# Tuning a nanobody against a MucR family regulator

The target is a MucR family transcriptional regulator from Rhodobacterales, possibly just one domain of it: MSGTGAGDGSGRGLRPRPAVPVETSVTPDYIICLETGRKLVLLRRHLRERLNLTPEEYRRKWGLPPEYPMAAPNYARKRAQIYP

The starting binder is a 121-residue nanobody: EVQLVESGGGTVQPGGSLRLSCEVSGTISEIILMGWDRQAPGKQRELVATISDVDITDYADSVKGRFAISRDKDKNTVYLEMNNLKPEDTAVYYCDVYYYLDDSDPATVSWGQGTQVTVSS

Modelled complex:
Amino acid sequence: MSGTGAGDGSGRGLRPRPAVPVETSVTPDYIICLETGRKLVLLRRHLRERLNLTPEEYRRKWGLPPEYPMAAPNYARKRAQIYP
Amino acid sequence: EVQLVESGGGTVQPGGSLRLSCEVSGTISEIILMGWDRQAPGKQRELVATISDVDITDYADSVKGRFAISRDKDKNTVYLEMNNLKPEDTAVYYCDVYYYLDDSDPATVSWGQGTQVTVSS
């Protein structure tokens, strides 16, 4: 398909449509994968096992900041208390 | 899907003891972490105790030395022994578990309906 370098920033790089809005994809107890819509705790594992993506590839694909979590925040905090 | 059934709550006087239990049933592949959170009326839910799949434990400062978490691996059950209870320990206590459903599962969390602990002064 023709890509145009004009207008609204379209005609080129694809902005895939996420399963949920990015701003609602992270809660303290789970992350919703933007690719699959699944509610989960360990996003890194999901990306590797189901999607064959690294966290960096995933963040780049969805325009996410480098601090976007790869595990649900409450899990990460509990894990850090156990394994400093 | 799993179910968590908490028991052992109740009302005690200050200085008293209670033992909470939480049995995890259903189809699971592997438990990663288990623990207890609590929520007092009008307050945020707070971490009380956590135990790992290799029995490493951690506690909130407010309960350290008074509470002990343990588990029975054969029964998928986690316990919280609460000693020297104080009015400040009054809350609904929630058991939580982090687990895989199968080898490809990205892990999930479940928690119970909660059990009330009341320490009357």

The site has two main patches. One combines the target's R38 to L42 stretch with a helix carrying R45, H46, E49 and R50. The other runs along the helix bearing Y75, K78, Q81 and I82, ending at Y83. The nanobody's CDR3 loop spans both, while CDR1 and CDR2 meet the second.

Residues are numbered sequentially along each chain, not by an antibody scheme. Every structure and outcome here is computed, with no experiment to confirm it. Each mutant is built on, and compared with, the best design so far, called the template.

## T50Y

After T50Y, does the binder hold the target more or less avidly? Less avidly, the prediction says. In CDR2, T50 rests against the target's I82. Tyrosine instead packs against and hydrogen-bonds to the target's K78, so the small threonine's fit with I82 may be worth more than the new bond.

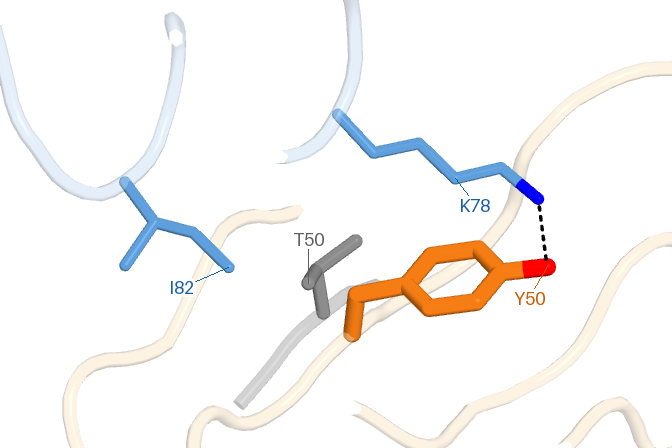
T50Y near the target's K78 and I82, with the old side chain gray, the new one orange and target residues blue. Each close-up shows one of several predicted models, with close polar atoms joined by dashes; only those that persist from model to model count as bonds in the text.

## D96R

Would D96R hurt how this binder sticks? Yes, it's predicted to hurt badly. D96 in CDR3 forms a salt bridge with the target's K78, and the mutant cannot be placed on the target with any confidence. Arginine presumably turns that attraction into repulsion, while adding bulk.

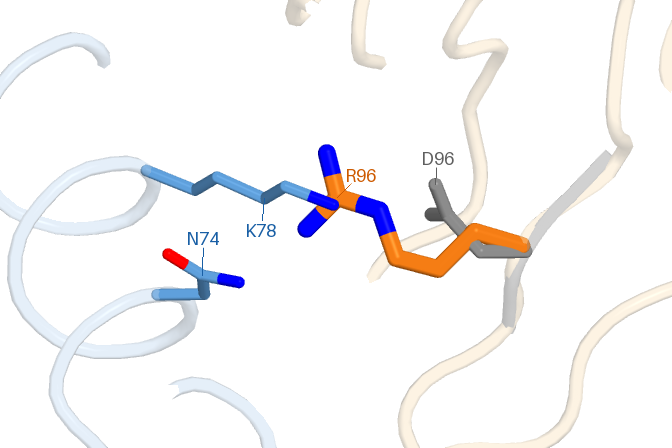
D96R laid onto the template's pose, beside the target's N74 and K78.

## A107S

Is A107S a gain, a loss or a wash? A predicted wash. A107 in CDR3 pairs backbones with the target's V41 and touches its L42. Serine keeps both contacts and adds hydrogen bonds to their backbone, but binder residues 103, 105 and 106 each lose a backbone bond. The changes may simply cancel.

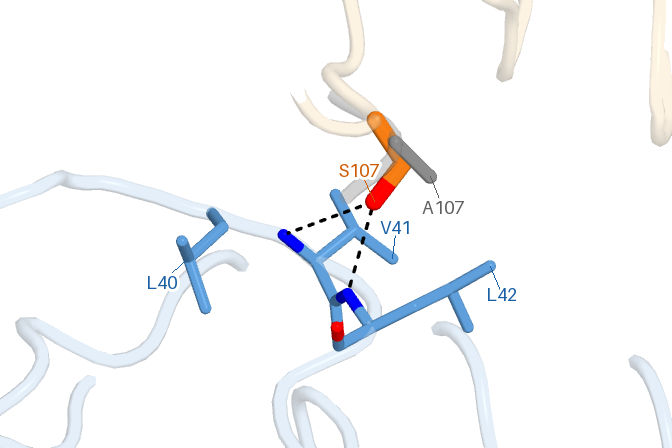
A107S with the target's L40, V41 and L42.

## D58Y

Is binding diminished in the D58Y mutant? No, it is predicted to be enhanced. D58 in CDR2 only grazes the target's Q81 and I82, whereas tyrosine lies against both. A ring probably covers this uncharged surface better than a short acid does. D58Y joins the template.

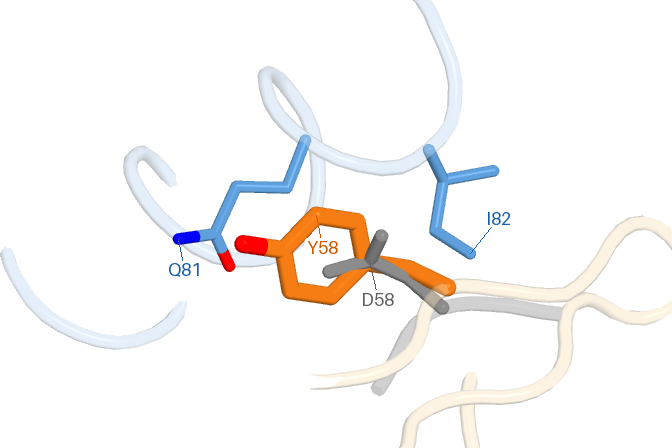
D58Y beside the target's Q81 and I82.

## D53Y, Y58F and P106A

Is the mutant with D53Y, Y58F and P106A worse at binding than the template? Yes, far worse in the model, which finds no reliable bound arrangement. In the template's CDR2, D53 brushes the target's Y83, and Y58 covers its Q81 and I82. P106 in CDR3 nestles against the target's R38, L40 and H46. Added bulk, a missing hydroxyl or a looser loop could each be responsible.

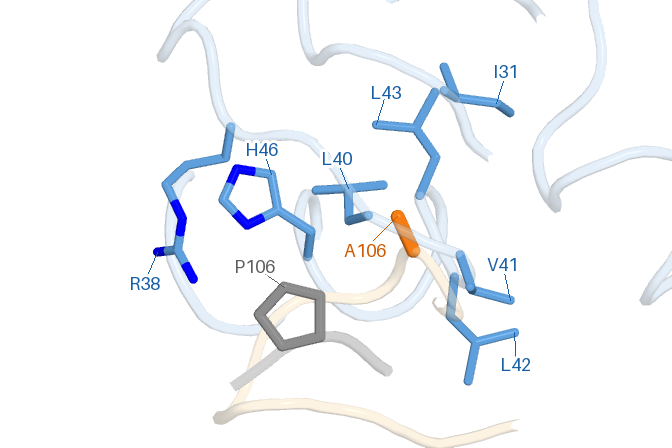
P106A laid onto the template's pose, with the target's I31, R38, L40, V41, L42, L43 and H46.

## I56R

With I56R, is the grip tighter or looser? Tighter, by prediction. I56 in CDR2 packs against the target's I82 and Y83. Arginine's long stem preserves that packing, and the residue adds a hydrogen bond to the I82 backbone, a plausible source of the gain. I56R is carried forward.

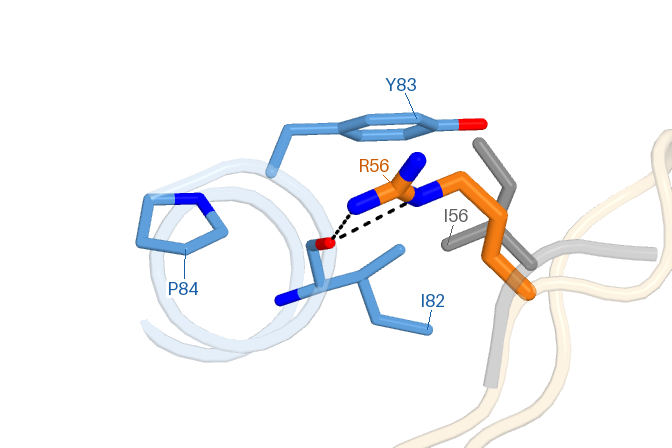
I56R with the target's I82, Y83 and P84.

## D103G

Would D103G weaken the binder's hold? Yes, it's expected to. Residue 103 in CDR3 keeps its backbone hydrogen bond to the target's R45, but the binder's S104, D105 and P106 lose bonds to the target's R50, R45 and L42, respectively. Glycine may loosen the loop, and it removes an acid from an arginine-rich neighborhood.

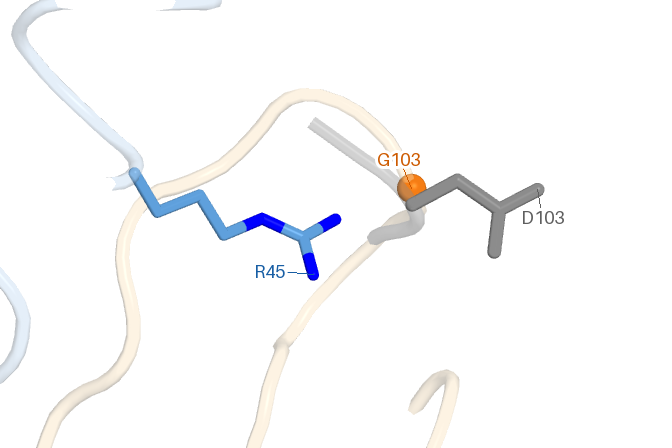
D103G next to the target's R45.

## T108L

Gain, loss or wash for T108L? A wash, as modelled. T108 in CDR3 skims the target's V41, and leucine makes only glancing contact with that residue and neighboring K39. Two hydrogen bonds elsewhere in the loop disappear without apparent cost. The template stays as it is.

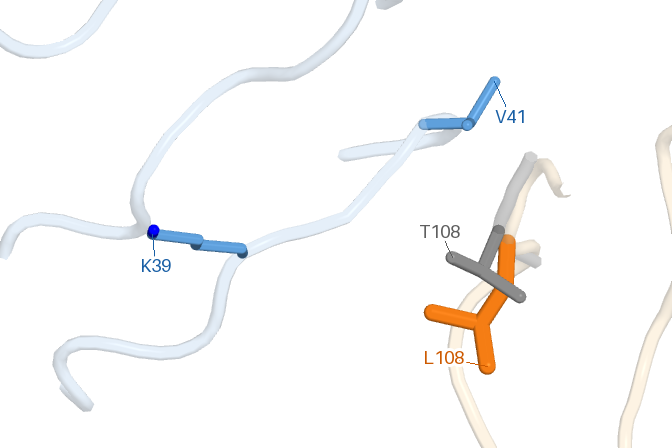
T108L near the target's K39 and V41.

## S52A, P106T and T108L

Do S52A, P106T and T108L together diminish binding? No, predicted binding is greatly enhanced. In CDR2, A52 gives up serine's hydrogen bond to the target's Y83 but still packs against it and I82. In CDR3, T106 keeps proline's contact with the target's L40 and hydrogen-bonds to its R38, while losing contacts with H46 and L42. L108 remains peripheral.

New salt bridges also appear, from the binder's E30 to the target's R45 and from the binder's D103 to the target's R50. Perhaps CDR3 settles into a better charge match. T108L alone changed little, which suggests the other swaps matter, but neither is isolated. All three enter the template.

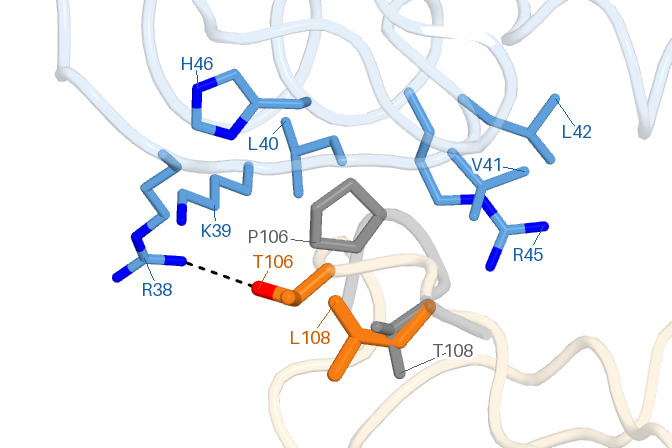
P106T and T108L with the target's R38 to L42, R45 and H46.

## I51T, T57S and Y100W

Does the mutant with I51T, T57S and Y100W bind worse than the template? No, the two are computed to be comparable. CDR2 positions 51 and 57 have little contact with the target's I82 before or after. In CDR3, tryptophan takes over tyrosine's packing against the target's L42 and R45, so another large ring seems acceptable here. None of these swaps is kept.

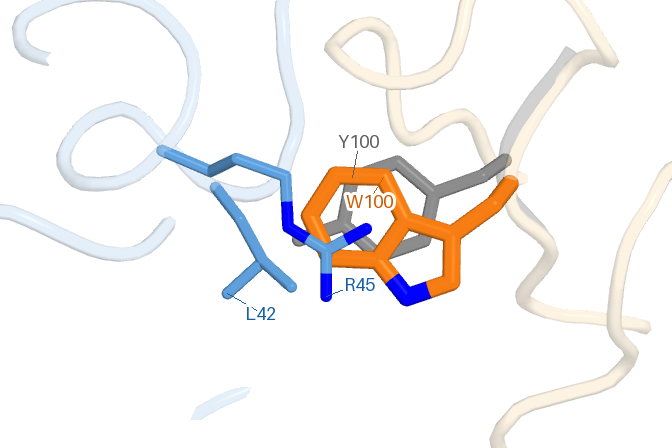
Y100W against the target's L42 and R45.

## Y98M

After Y98M, is binding more or less avid? Much less avid, according to the model. Y98 in CDR3 sits among the target's V41, Y75 and K78. Methionine keeps the first two and reaches the target's L42 and R79, but leaves K78. The binder's D37 also loses its salt bridge to K78, and its I32 and W111 lose packing. A rigid ring may organize this junction in a way a flexible chain cannot.

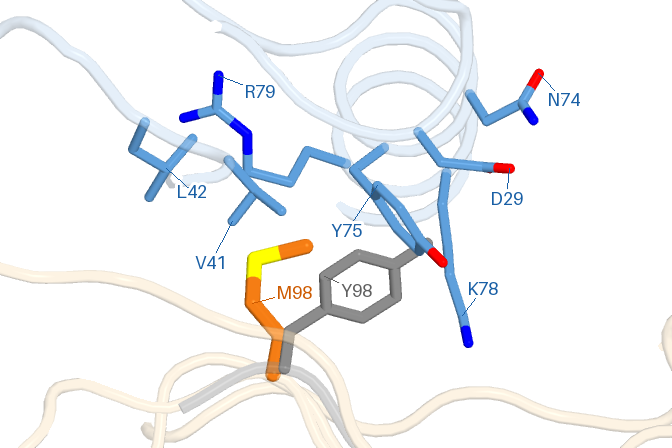
Y98M among the target's D29, V41, L42, N74, Y75, K78 and R79.

## L33Y, Y100F and D105N

Would L33Y, Y100F and D105N hurt binding? Yes, a large loss is predicted. In CDR1, Y33 extends leucine's contact with the target's Y75 to K78, R79 and I82. In CDR3, F100 retains the packing on the target's L42 and R45, but N105 lacks aspartate's salt bridge to its R50. The lost charge or crowding at 33 could be the cause, though the swaps cannot be separated.

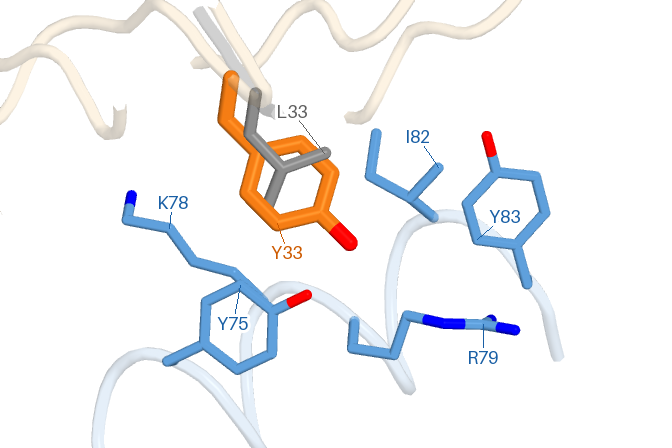
L33Y with the target's Y75, K78, R79, I82 and Y83.

## D103L

Is D103L a gain, a loss or neither? A predicted loss. In this template, D103 forms salt bridges with the target's R38 and R50, while leucine finds no lasting partner. The binder's D105 also ends up near the target's like-charged E49. Together with D103G, this suggests that position 103 needs its acid.

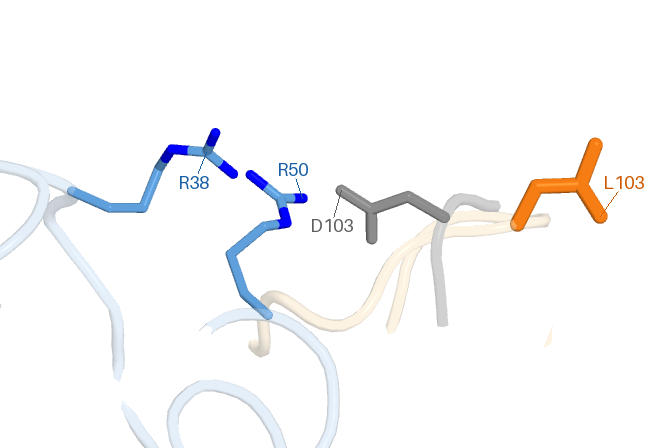
D103L near the target's R38 and R50.

## D105L, A107L and L108H

Is binding diminished by D105L, A107L and L108H, all in CDR3? Yes, diminished in the prediction. L105 gives up the salt bridge to the target's R50. L107 touches the target's V41, L42 and Y75 but loses alanine's backbone pairing with V41, and H108 stays at the margin. The binder's E30 and D103 each lose a salt bridge too. Extra greasy contact seems a poor trade for these polar links, though no single swap can be blamed.

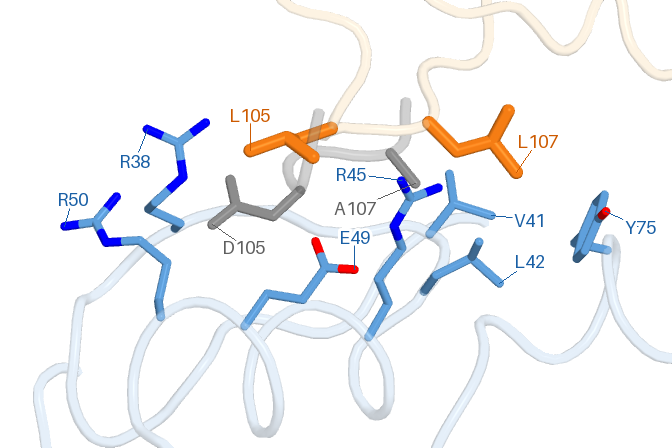
A107L and D105L with the target's R38, V41, L42, R45, E49, R50 and Y75.

## Y100P

Is Y100P a worse binder than the template? Yes, it is computed to be far worse. Tyrosine's packing against the target's L42 and R45 vanishes, and the binder's E30, T106 and V109 lose contacts as well. Proline probably both empties the ring's space and bends CDR3 out of shape.

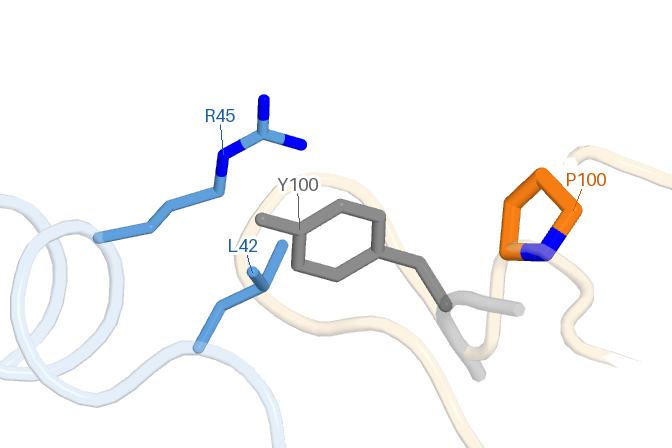
Y100P beside the target's L42 and R45.

## L108G

Does L108G make the binder more or less avid? Far less, the model suggests. Neither residue does more than graze the target, so direct contacts don't explain it. However, the binder's E30 loses its salt bridge to the target's R45, and its D103 loses the one to R50. Since threonine and leucine were interchangeable earlier, glycine's flexibility may be the problem.

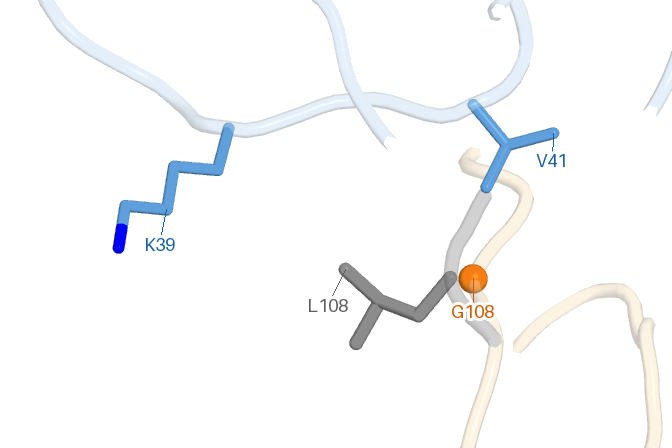
L108G near the target's K39 and V41.

## L33S, R56V and Y100V

Would L33S, R56V and Y100V harm the binder's hold? Yes, severely, by prediction. S33 drops leucine's contact with the target's Y75. V56 still packs against the target's I82 and Y83, while V100 keeps its R45 but loses L42. Shrinking three side chains probably leaves too much surface uncovered, though each swap's share is unknown.

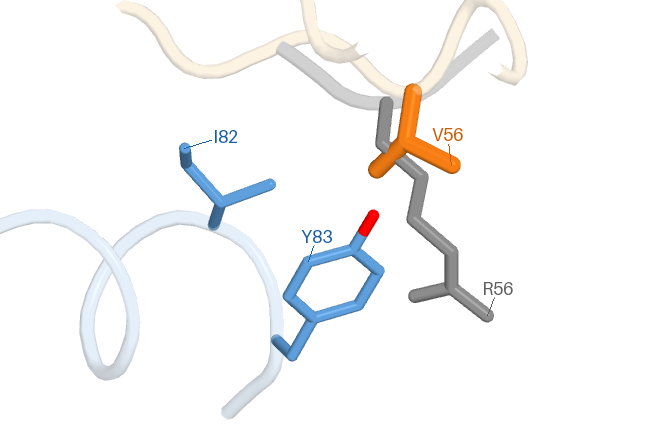
R56V against the target's I82 and Y83.

## What this target wants

The best design carries S52A, I56R, D58Y, P106T and T108L. It has a confidently modelled interface and is predicted to bind far better than the starting nanobody.

Its sequence is: EVQLVESGGGTVQPGGSLRLSCEVSGTISEIILMGWDRQAPGKQRELVATIADVDRTYYADSVKGRFAISRDKDKNTVYLEMNNLKPEDTAVYYCDVYYYLDDSDTALVSWGQGTQVTVSS

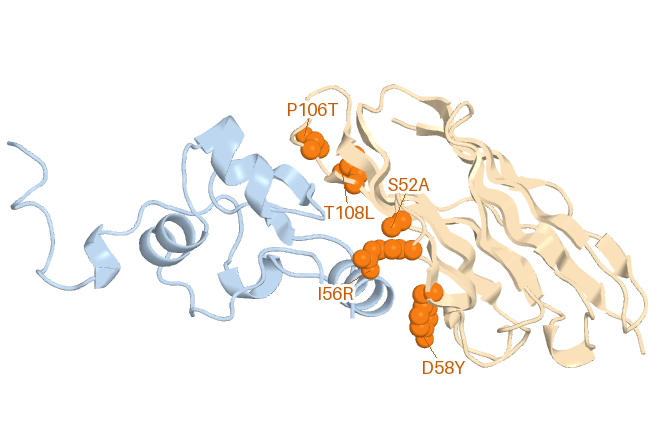
The final complex, with the target pale blue, the binder pale orange and side chains that differ from the start as orange spheres.

The predictions favor acids facing the target's basic residues: binder D96 against K78, and D103 against R38 and R50. Binder D105, E30 and D37 add to that network, though none is tested alone. They also favor large rings in CDR3, with tyrosine at 98 amid the target's V41, Y75 and K78, and tyrosine or possibly tryptophan at 100 against its L42 and R45.

Around the target's Q81 to Y83, the preferred CDR2 has threonine at 50, arginine at 56 and tyrosine at 58. Alanine at 52 and threonine at 106 are supported only as part of a group, and a small residue at 107 preserves the backbone pairing with the target's V41.

The models argue against a positive charge at 96, a bulky ring at 50, methionine at 98, proline at 100, and glycine at 103 or 108. New contacts seem to help only when the existing packing, salt bridges and CDR3 shape largely survive.